Engineer: What surface does the nanobody cover on our target, the iron-sulfur subunit of a ubiquinol-cytochrome c reductase from the Nitrospinae/Tectomicrobia group?

The target sequence is MGEGRSEQEILLESRRKFLGQCLAVLGATALGGALYPVVQYLRPLEADKAARKVEVDLGEIPMGTAKTILYRGLPTLVINATEGVVAISAVCTHLGCIVKWQEERKMLFCPCHAARFALDGRVLGGPAPAPLEVHPVTVAGGKVMLGA

The starting nanobody is QVQLVESGGGSVQAGGSLRLSCAASGKFSSIKAMGWFRQAPGKEREGVAALGTRFRNTYYADSVKGRFTVSLDNAKNTVYLQMNSLKPEDTALYYCAAATKYSPNKLDEKYYSYWGQGTQVTVSA

Structure prediction before any mutation:
Amino acid sequence: MGEGRSEQEILLESRRKFLGQCLAVLGATALGGALYPVVQYLRPLEADKAARKVEVDLGEIPMGTAKTILYRGLPTLVINATEGVVAISAVCTHLGCIVKWQEERKMLFCPCHAARFALDGRVLGGPAPAPLEVHPVTVAGGKVMLGA
Amino acid sequence: QVQLVESGGGSVQAGGSLRLSCAASGKFSSIKAMGWFRQAPGKEREGVAALGTRFRNTYYADSVKGRFTVSLDNAKNTVYLQMNSLKPEDTALYYCAAATKYSPNKLDEKYYSYWGQGTQVTVSA
Repeated sequence: MGEGRSEQEILLESRRKFLGQCLAVLGATALGGALYPVVQYLRPLEADKAARKVEVDLGEIPMGTAKTILYRGLPTLVINATEGVVAISAVCTHLGCIVKWQEERKMLFCPCHAARFALDGRVLGGPAPAPLEVHPVTVAGGKVMLGA
Repeated sequence: QVQLVESGGGSVQAGGSLRLSCAASGKFSSIKAMGWFRQAPGKEREGVAALGTRFRNTYYADSVKGRFTVSLDNAKNTVYLQMNSLKPEDTALYYCAAATKYSPNKLDEKYYSYWGQGTQVTVSA
């Protein structure tokens, strides 16, 4: 069966097959090499993932009180209210001062220019142009979790 | 004034999953929390999971933390309980409940005024 083919034809076929295999490997490697940095660039950083979830011990926040934490790099109040445990931005929408929880008045107060906010973030008075952002929370095992 | 209808109960093997639904009708705007409770044979009814309707905050018993997820579909006025990694100890009659007043403990049944008829969940070994 191979008698009808010259030695040069067999060698040429072997070289073409080898070159084809080499080109396929080079092509796959180049494609993989090009895709790898794109996938890595689009993948969220591990630190960013960790910063999206925050846990607070509810035992540190007696009913009616609040604790300020960092959530997504921004000051956030965790308030243990009768209406439920609430996480709300502590960054005043007027000029970015830090808002405080006023236990007696059941409201949030910005000390810089007396902006006042309800527990749902709604502006109650003062110069703030927009409500505070409210974040949903999960409560279990004596812990408050943001971002879950 | 509020009517609750549960569905989705059934039998599964340990490690399996079920999704319970609770459709609320009537004055849904008056509801401050929706809760899931369960009662196993010979045991007292216990709170499993709850959701506050104003802030969508969720509450779980320690025994189901990480396995169960409560959620709300406002468009359908329906609360769901996704139950994963089920254990034989989860076998119980599951009730949906609604509260029209805020409470300090969302898993305490005494704060819930409206109750469904219950749906059976059975988890075999």

Analyst: It covers the target strands Gly84 to Val86 and Val137 to Ala140, along with neighboring loops. CDR2 and the adjoining framework lie along the second of these, while CDR3 reaches the target's Thr82 and Glu83. Numbering is sequential along each chain, without an antibody scheme. All structures and binding changes here are computational predictions, not measurements.

Engineer: The first mutant is Thr58Val. The binder's Thr58 pairs its backbone with target Val137 and Val139, and hydrogen-bonds to Thr138. What happens?

Analyst: Predicted affinity is about the same, so the starting nanobody remains the working design. Valine keeps the backbone pairing and rests against Thr138. It has much the same shape as threonine, which suggests the hydroxyl is dispensable here.

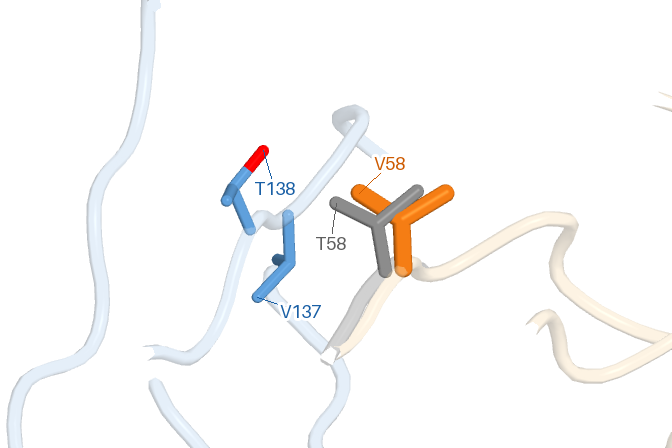
Thr58Val beside target Val137 and Thr138, with the old side chain in gray, the new one in orange and target residues in blue. Only one of the repeated predictions is pictured each time, with dashes for its possible hydrogen bonds; a bond that most other predictions lack is treated as absent in the text.

Engineer: What about Tyr59Phe + Pro104Leu? Tyr59 hydrogen-bonds to the backbone of target Val85 and leans on Val139, while Pro104 in CDR3 only grazes target Met63.

Analyst: The modelled interface deteriorates sharply, with no reliable placement for the nanobody, and the pair is dropped. Phenylalanine lacks tyrosine's hydrogen-bonding hydroxyl, and leucine may loosen a loop that proline stiffens. Either or both could be responsible.

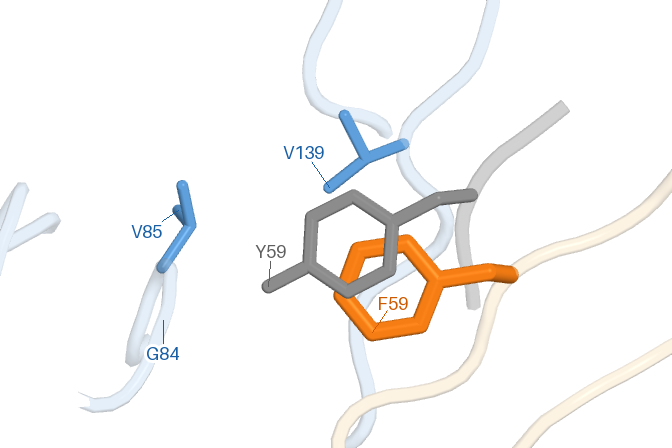
Tyr59Phe with target Gly84, Val85 and Val139.

Engineer: And Tyr102Phe? This CDR3 tyrosine lies against target Thr82 and Glu83.

Analyst: The modelled interface holds steady, and the working design keeps tyrosine. Phenylalanine touches the same residues, so the ring appears to supply the contact without help from the hydroxyl.

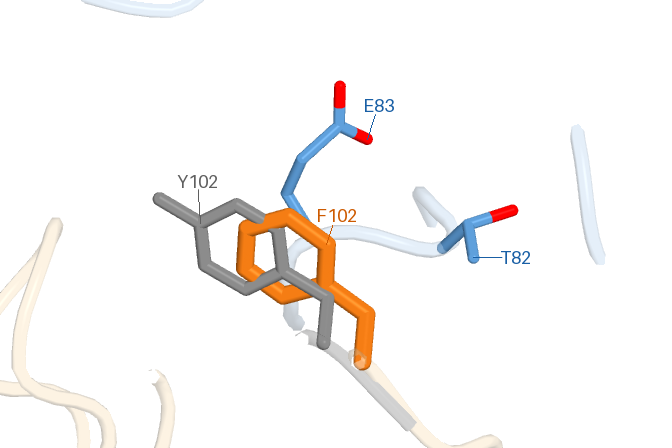
Tyr102Phe with target Thr82 and Glu83.

Engineer: Gly52 in CDR2 has no consistent contact with the target. How does Gly52Ser fare?

Analyst: Predicted affinity is essentially unchanged, and serine is not adopted. It makes no lasting contact either. Nearby, the binder's Asn57 gains a hydrogen bond to the backbone of target Val137 while Tyr59 loses its bond to Val85, an exchange that may roughly cancel out.

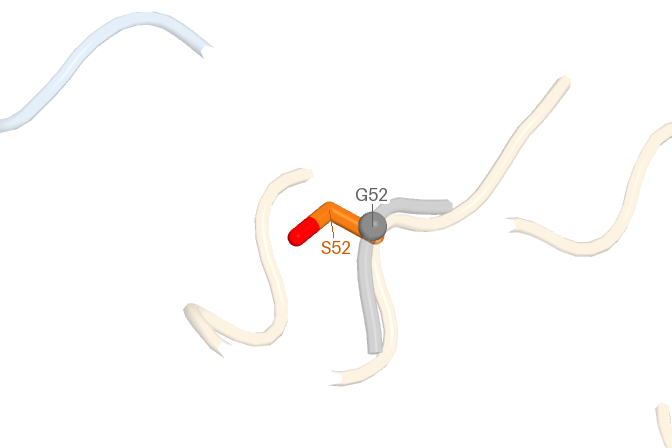
Gly52Ser, with no target residue near enough to draw.

Engineer: Take Thr58Ser + Tyr102Leu. Thr58 binds along the target's Val137 to Val139 stretch, and Tyr102 covers Thr82 and Glu83.

Analyst: The combination is predicted to diminish binding, so neither stays. Serine preserves the backbone pairing but touches Thr138 without a hydrogen bond, and leucine reaches only Glu83. The binder's Lys65 also loses contact with target Met145. Small losses may add up, though the substitutions' separate shares are unknown.

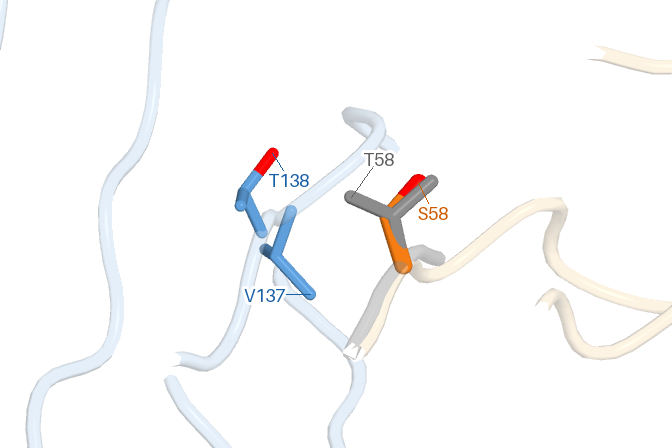
Thr58Ser with target Val137 and Thr138.

Engineer: What does Phe55Pro do? Phe55 in CDR2 nestles among target Glu83, Val86, Leu119 and Asp120.

Analyst: Predicted affinity is far lower, and proline is rejected. No convincing bound arrangement emerges. Proline probably cannot reach into this partly hydrophobic patch, and its constrained backbone may distort the loop.

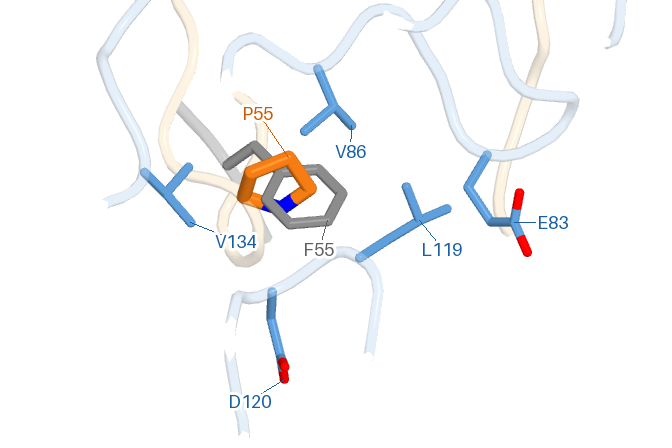
Phe55Pro with target Glu83, Val86, Leu119, Asp120 and Val134.

Engineer: How about Tyr102Met, replacing the ring that sits on target Thr82 and Glu83?

Analyst: It makes little difference to predicted affinity, so tyrosine stays. Methionine contacts only Glu83. Again Asn57 gains a hydrogen bond to the target's Val137 backbone as Tyr59 loses its bond to Val85. A flexible, uncharged chain can apparently stand in for the ring.

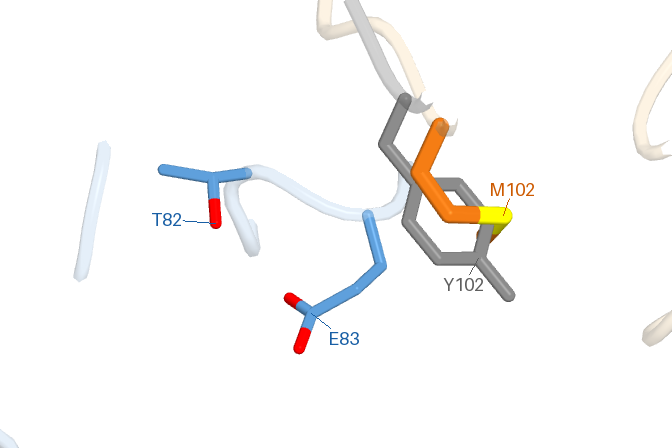
Tyr102Met with target Thr82 and Glu83.

Engineer: The binder's Asn57 hydrogen-bonds to the backbone of target Val85. What comes of Asn57Val?

Analyst: The modelled interface deteriorates, and the working design is unchanged. Valine presses against target Val137 and cannot make asparagine's bond, and Tyr59 loses its own bond to Val85. A branched side chain may fit awkwardly here and disturb the tyrosine.

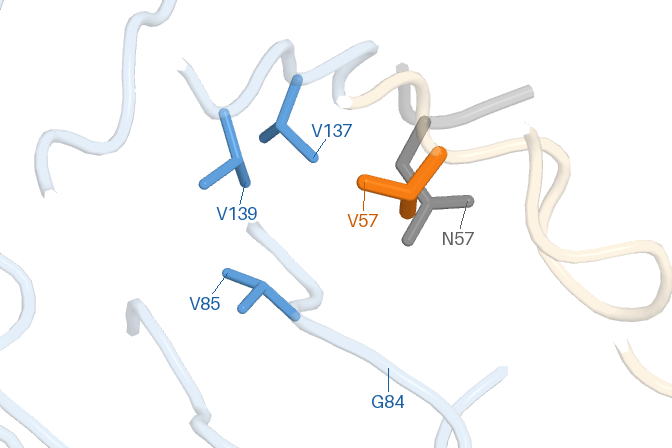
Asn57Val with target Gly84, Val85, Val137 and Val139.

Engineer: Next door, Arg56 has no stable contact with the target. What about Arg56Pro?

Analyst: This is predicted to boost binding, and it enters the working design. Proline sits against target Val134 and Pro136 and forms a backbone hydrogen bond with Val137, necessarily through its carbonyl because it has no amide hydrogen. The side chain of Thr58 also gains a bond to the Val137 backbone. The compact ring likely suits this nonpolar surface and holds CDR2 in a shape that extends the strand pairing.

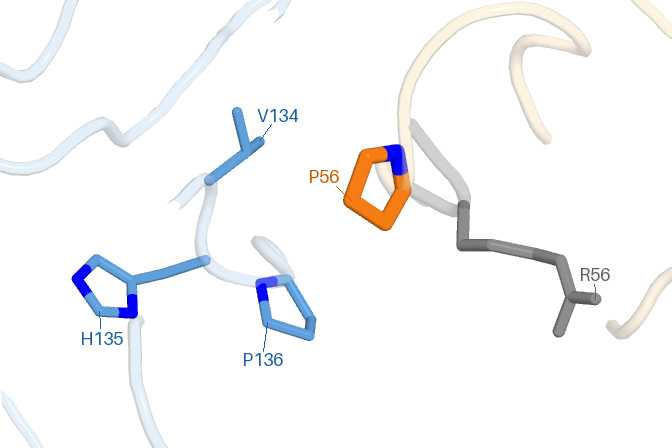
Arg56Pro with target Val134, His135 and Pro136.

Engineer: With Pro56 in place, what does Tyr59Gly do? The tyrosine bridges the backbone of target Val85 and the side chain of Val139.

Analyst: Predicted affinity is much lower, and the nanobody has no dependable position on the target. Tyrosine stays. Glycine removes both ring and hydroxyl, presumably breaking a link between the target strands, and it makes the binder's backbone more flexible.

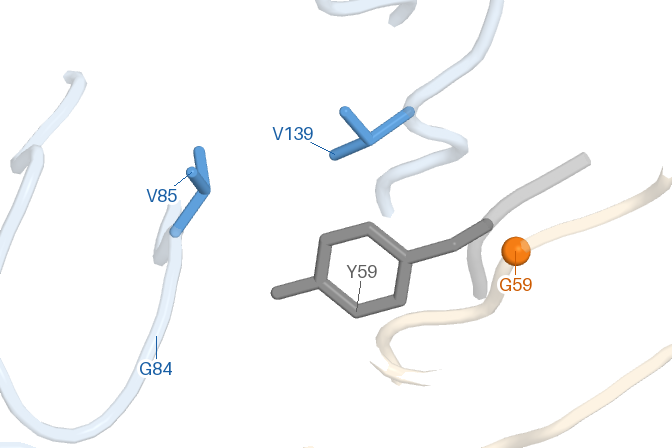
Tyr59Gly with target Gly84, Val85 and Val139.

Engineer: And Tyr59Arg, at that same contact with Val85 and Val139?

Analyst: The modelled interface deteriorates severely, again without a trustworthy bound structure, so arginine is discarded. Length and hydrogen-bond donors do not seem to be enough. A flexible, charged chain is probably a poor replacement for a flat ring beside these valines.

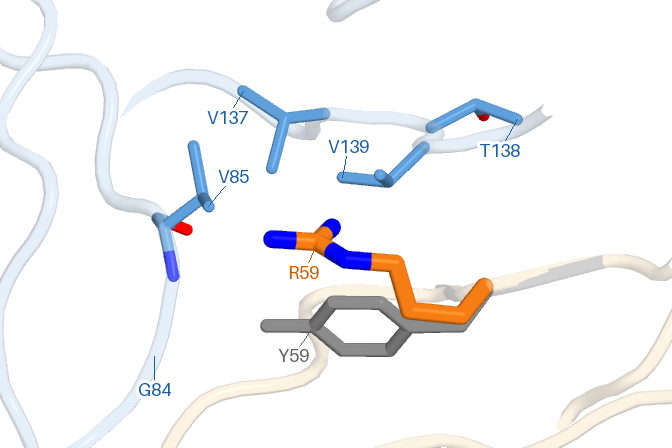
Tyr59Arg laid onto the earlier design's pose, with target Gly84, Val85, Val137, Thr138 and Val139.

Engineer: Consider Asn57Ala + Ser103Gly. Asn57 bonds to the target's Val85 backbone, and Ser103 in CDR3 just brushes target Thr82.

Analyst: Predicted affinity is higher, and both join the working design. Alanine only skims Val85 and Val137, and glycine stays in faint contact with Thr82, so the contacts do not explain the gain. Smaller residues may relieve crowding, but neither can be credited alone. The asparagine's bond is evidently not essential in this background, which fits the idea that valine's shape was the trouble.

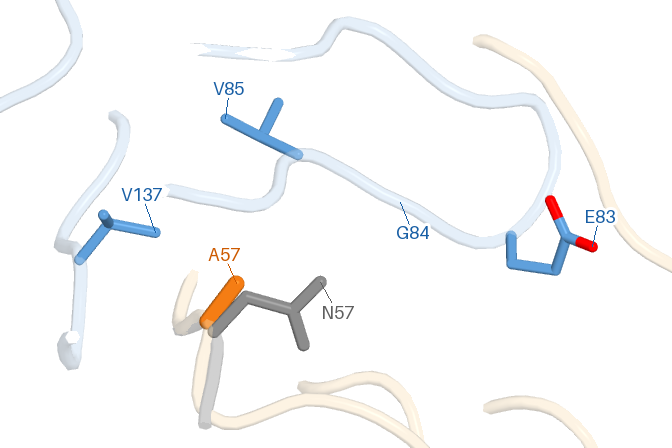
Asn57Ala with target Glu83, Gly84, Val85 and Val137.

Engineer: What happens with Phe55Leu, where the ring touches target Glu83, Val86, Leu119 and Asp120?

Analyst: The modelled interface improves, and leucine is carried forward. It gives up Leu119 but retains the other contacts, and the binder's Lys106 in CDR3 gains a hydrogen bond to the backbone of target Thr82. Leucine may let the nanobody settle more snugly while still reaching into the patch, as proline presumably cannot.

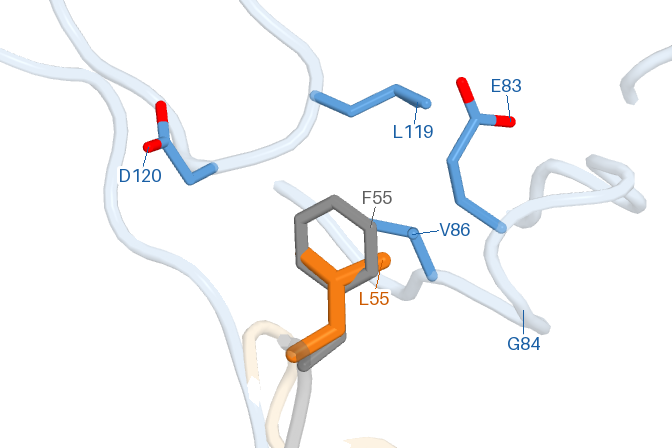
Phe55Leu with target Glu83, Gly84, Val86, Leu119 and Asp120.

Engineer: Tyr102 still lies on target Thr82 and Glu83. How does Tyr102Arg do?

Analyst: It is predicted to diminish binding greatly, and the working design keeps tyrosine. Arginine touches only Glu83, with no salt bridge apparent. The binder's Lys106 switches its hydrogen bond from the backbone of Thr82 to that of Glu83, and Pro104 comes against target Met63. Methionine also loses Thr82 without a penalty, so the likelier cause is the added charge or the shift in CDR3.

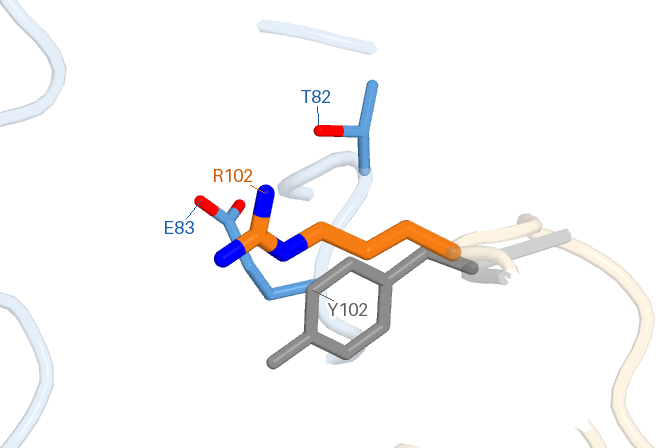
Tyr102Arg with target Thr82 and Glu83.

Engineer: What about Pro56Trp? The proline meets target Val134 and Pro136 and pairs its backbone with Val137.

Analyst: Predicted affinity is far lower, so proline remains. Tryptophan keeps the backbone bond and the Pro136 contact but loses Val134. Since both arginine and tryptophan trail proline, the position seems to reward compactness and a restrained backbone more than size.

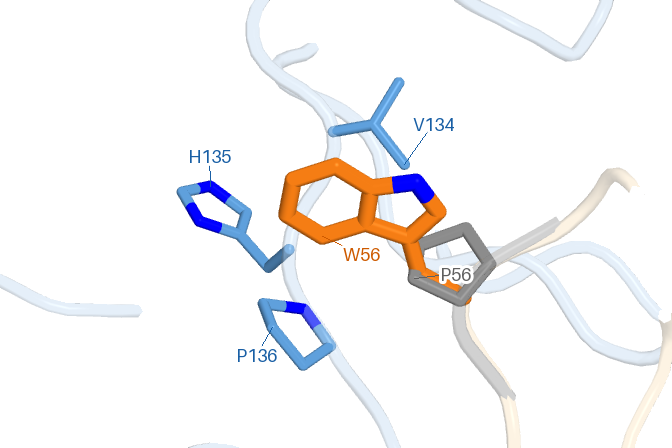
Pro56Trp with target Val134, His135 and Pro136.

Engineer: And Leu55Phe + Thr58Ile? Leu55 touches target Glu83, Val86 and Asp120. Thr58 pairs with Val137 and Val139, and also hydrogen-bonds to Thr138 and the Val137 backbone.

Analyst: The modelled interface deteriorates, and neither is kept. Phenylalanine regains Leu119 while Lys106 loses its bond to target Thr82, and isoleucine retains only the backbone pairing. Undoing Phe55Leu could account for the decline by itself, so the cost of isoleucine is uncertain.

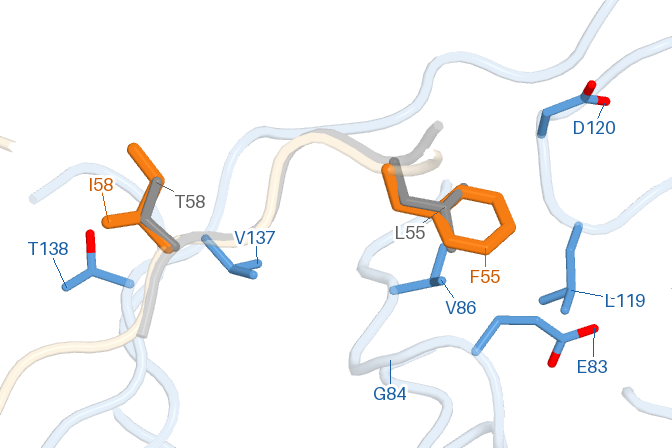
Leu55Phe + Thr58Ile with target Glu83, Gly84, Val86, Leu119, Asp120, Val137 and Thr138.

Engineer: Which design is best overall?

Analyst: The one carrying Phe55Leu + Arg56Pro + Asn57Ala + Ser103Gly. Its predicted affinity is far higher than the starting nanobody's, and its interface is modelled with confidence.

Its sequence is QVQLVESGGGSVQAGGSLRLSCAASGKFSSIKAMGWFRQAPGKEREGVAALGTRLPATYYADSVKGRFTVSLDNAKNTVYLQMNSLKPEDTALYYCAAATKYGPNKLDEKYYSYWGQGTQVTVSA

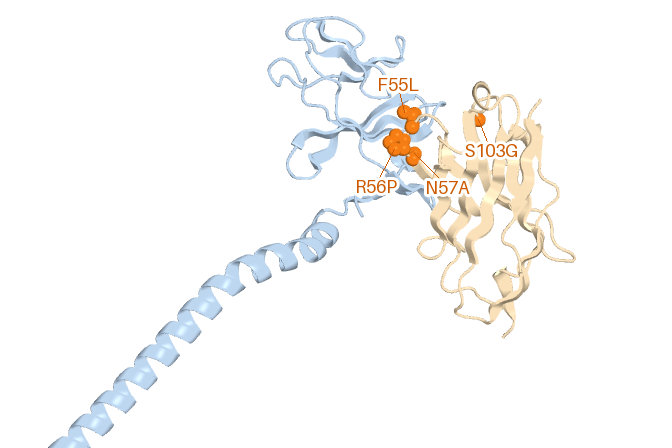
The final complex, with the target in pale blue, the binder in pale orange and side chains that differ from the start as orange spheres.

Engineer: So what does this target want from a binder?

Analyst: The predictions favor backbone pairing with target Val137 and Val139, supplied by the binder's Pro56, Thr58 and Tyr60. Framework Asp62 and Lys65 extend the contact to target Gly141 and Ala140, though they and Tyr60 are never varied. Tyr59 appears central, since every mutant lacking it loses a credible pose, even though its bond to Val85 can sometimes be traded for another.

Around that core, they favor a medium-sized hydrophobic side chain at 55, proline at 56, and small residues at 57 and 103, judged as a pair. Position 58 takes threonine or, in the starting background, valine. Position 102 suits an uncharged ring or methionine against target Glu83, with Lys106 bonding to the Thr82 backbone. They argue against replacing Tyr59, and against proline at 55, bulky residues at 56, valine at 57 and arginine at 102, however inviting the neighboring glutamate looks.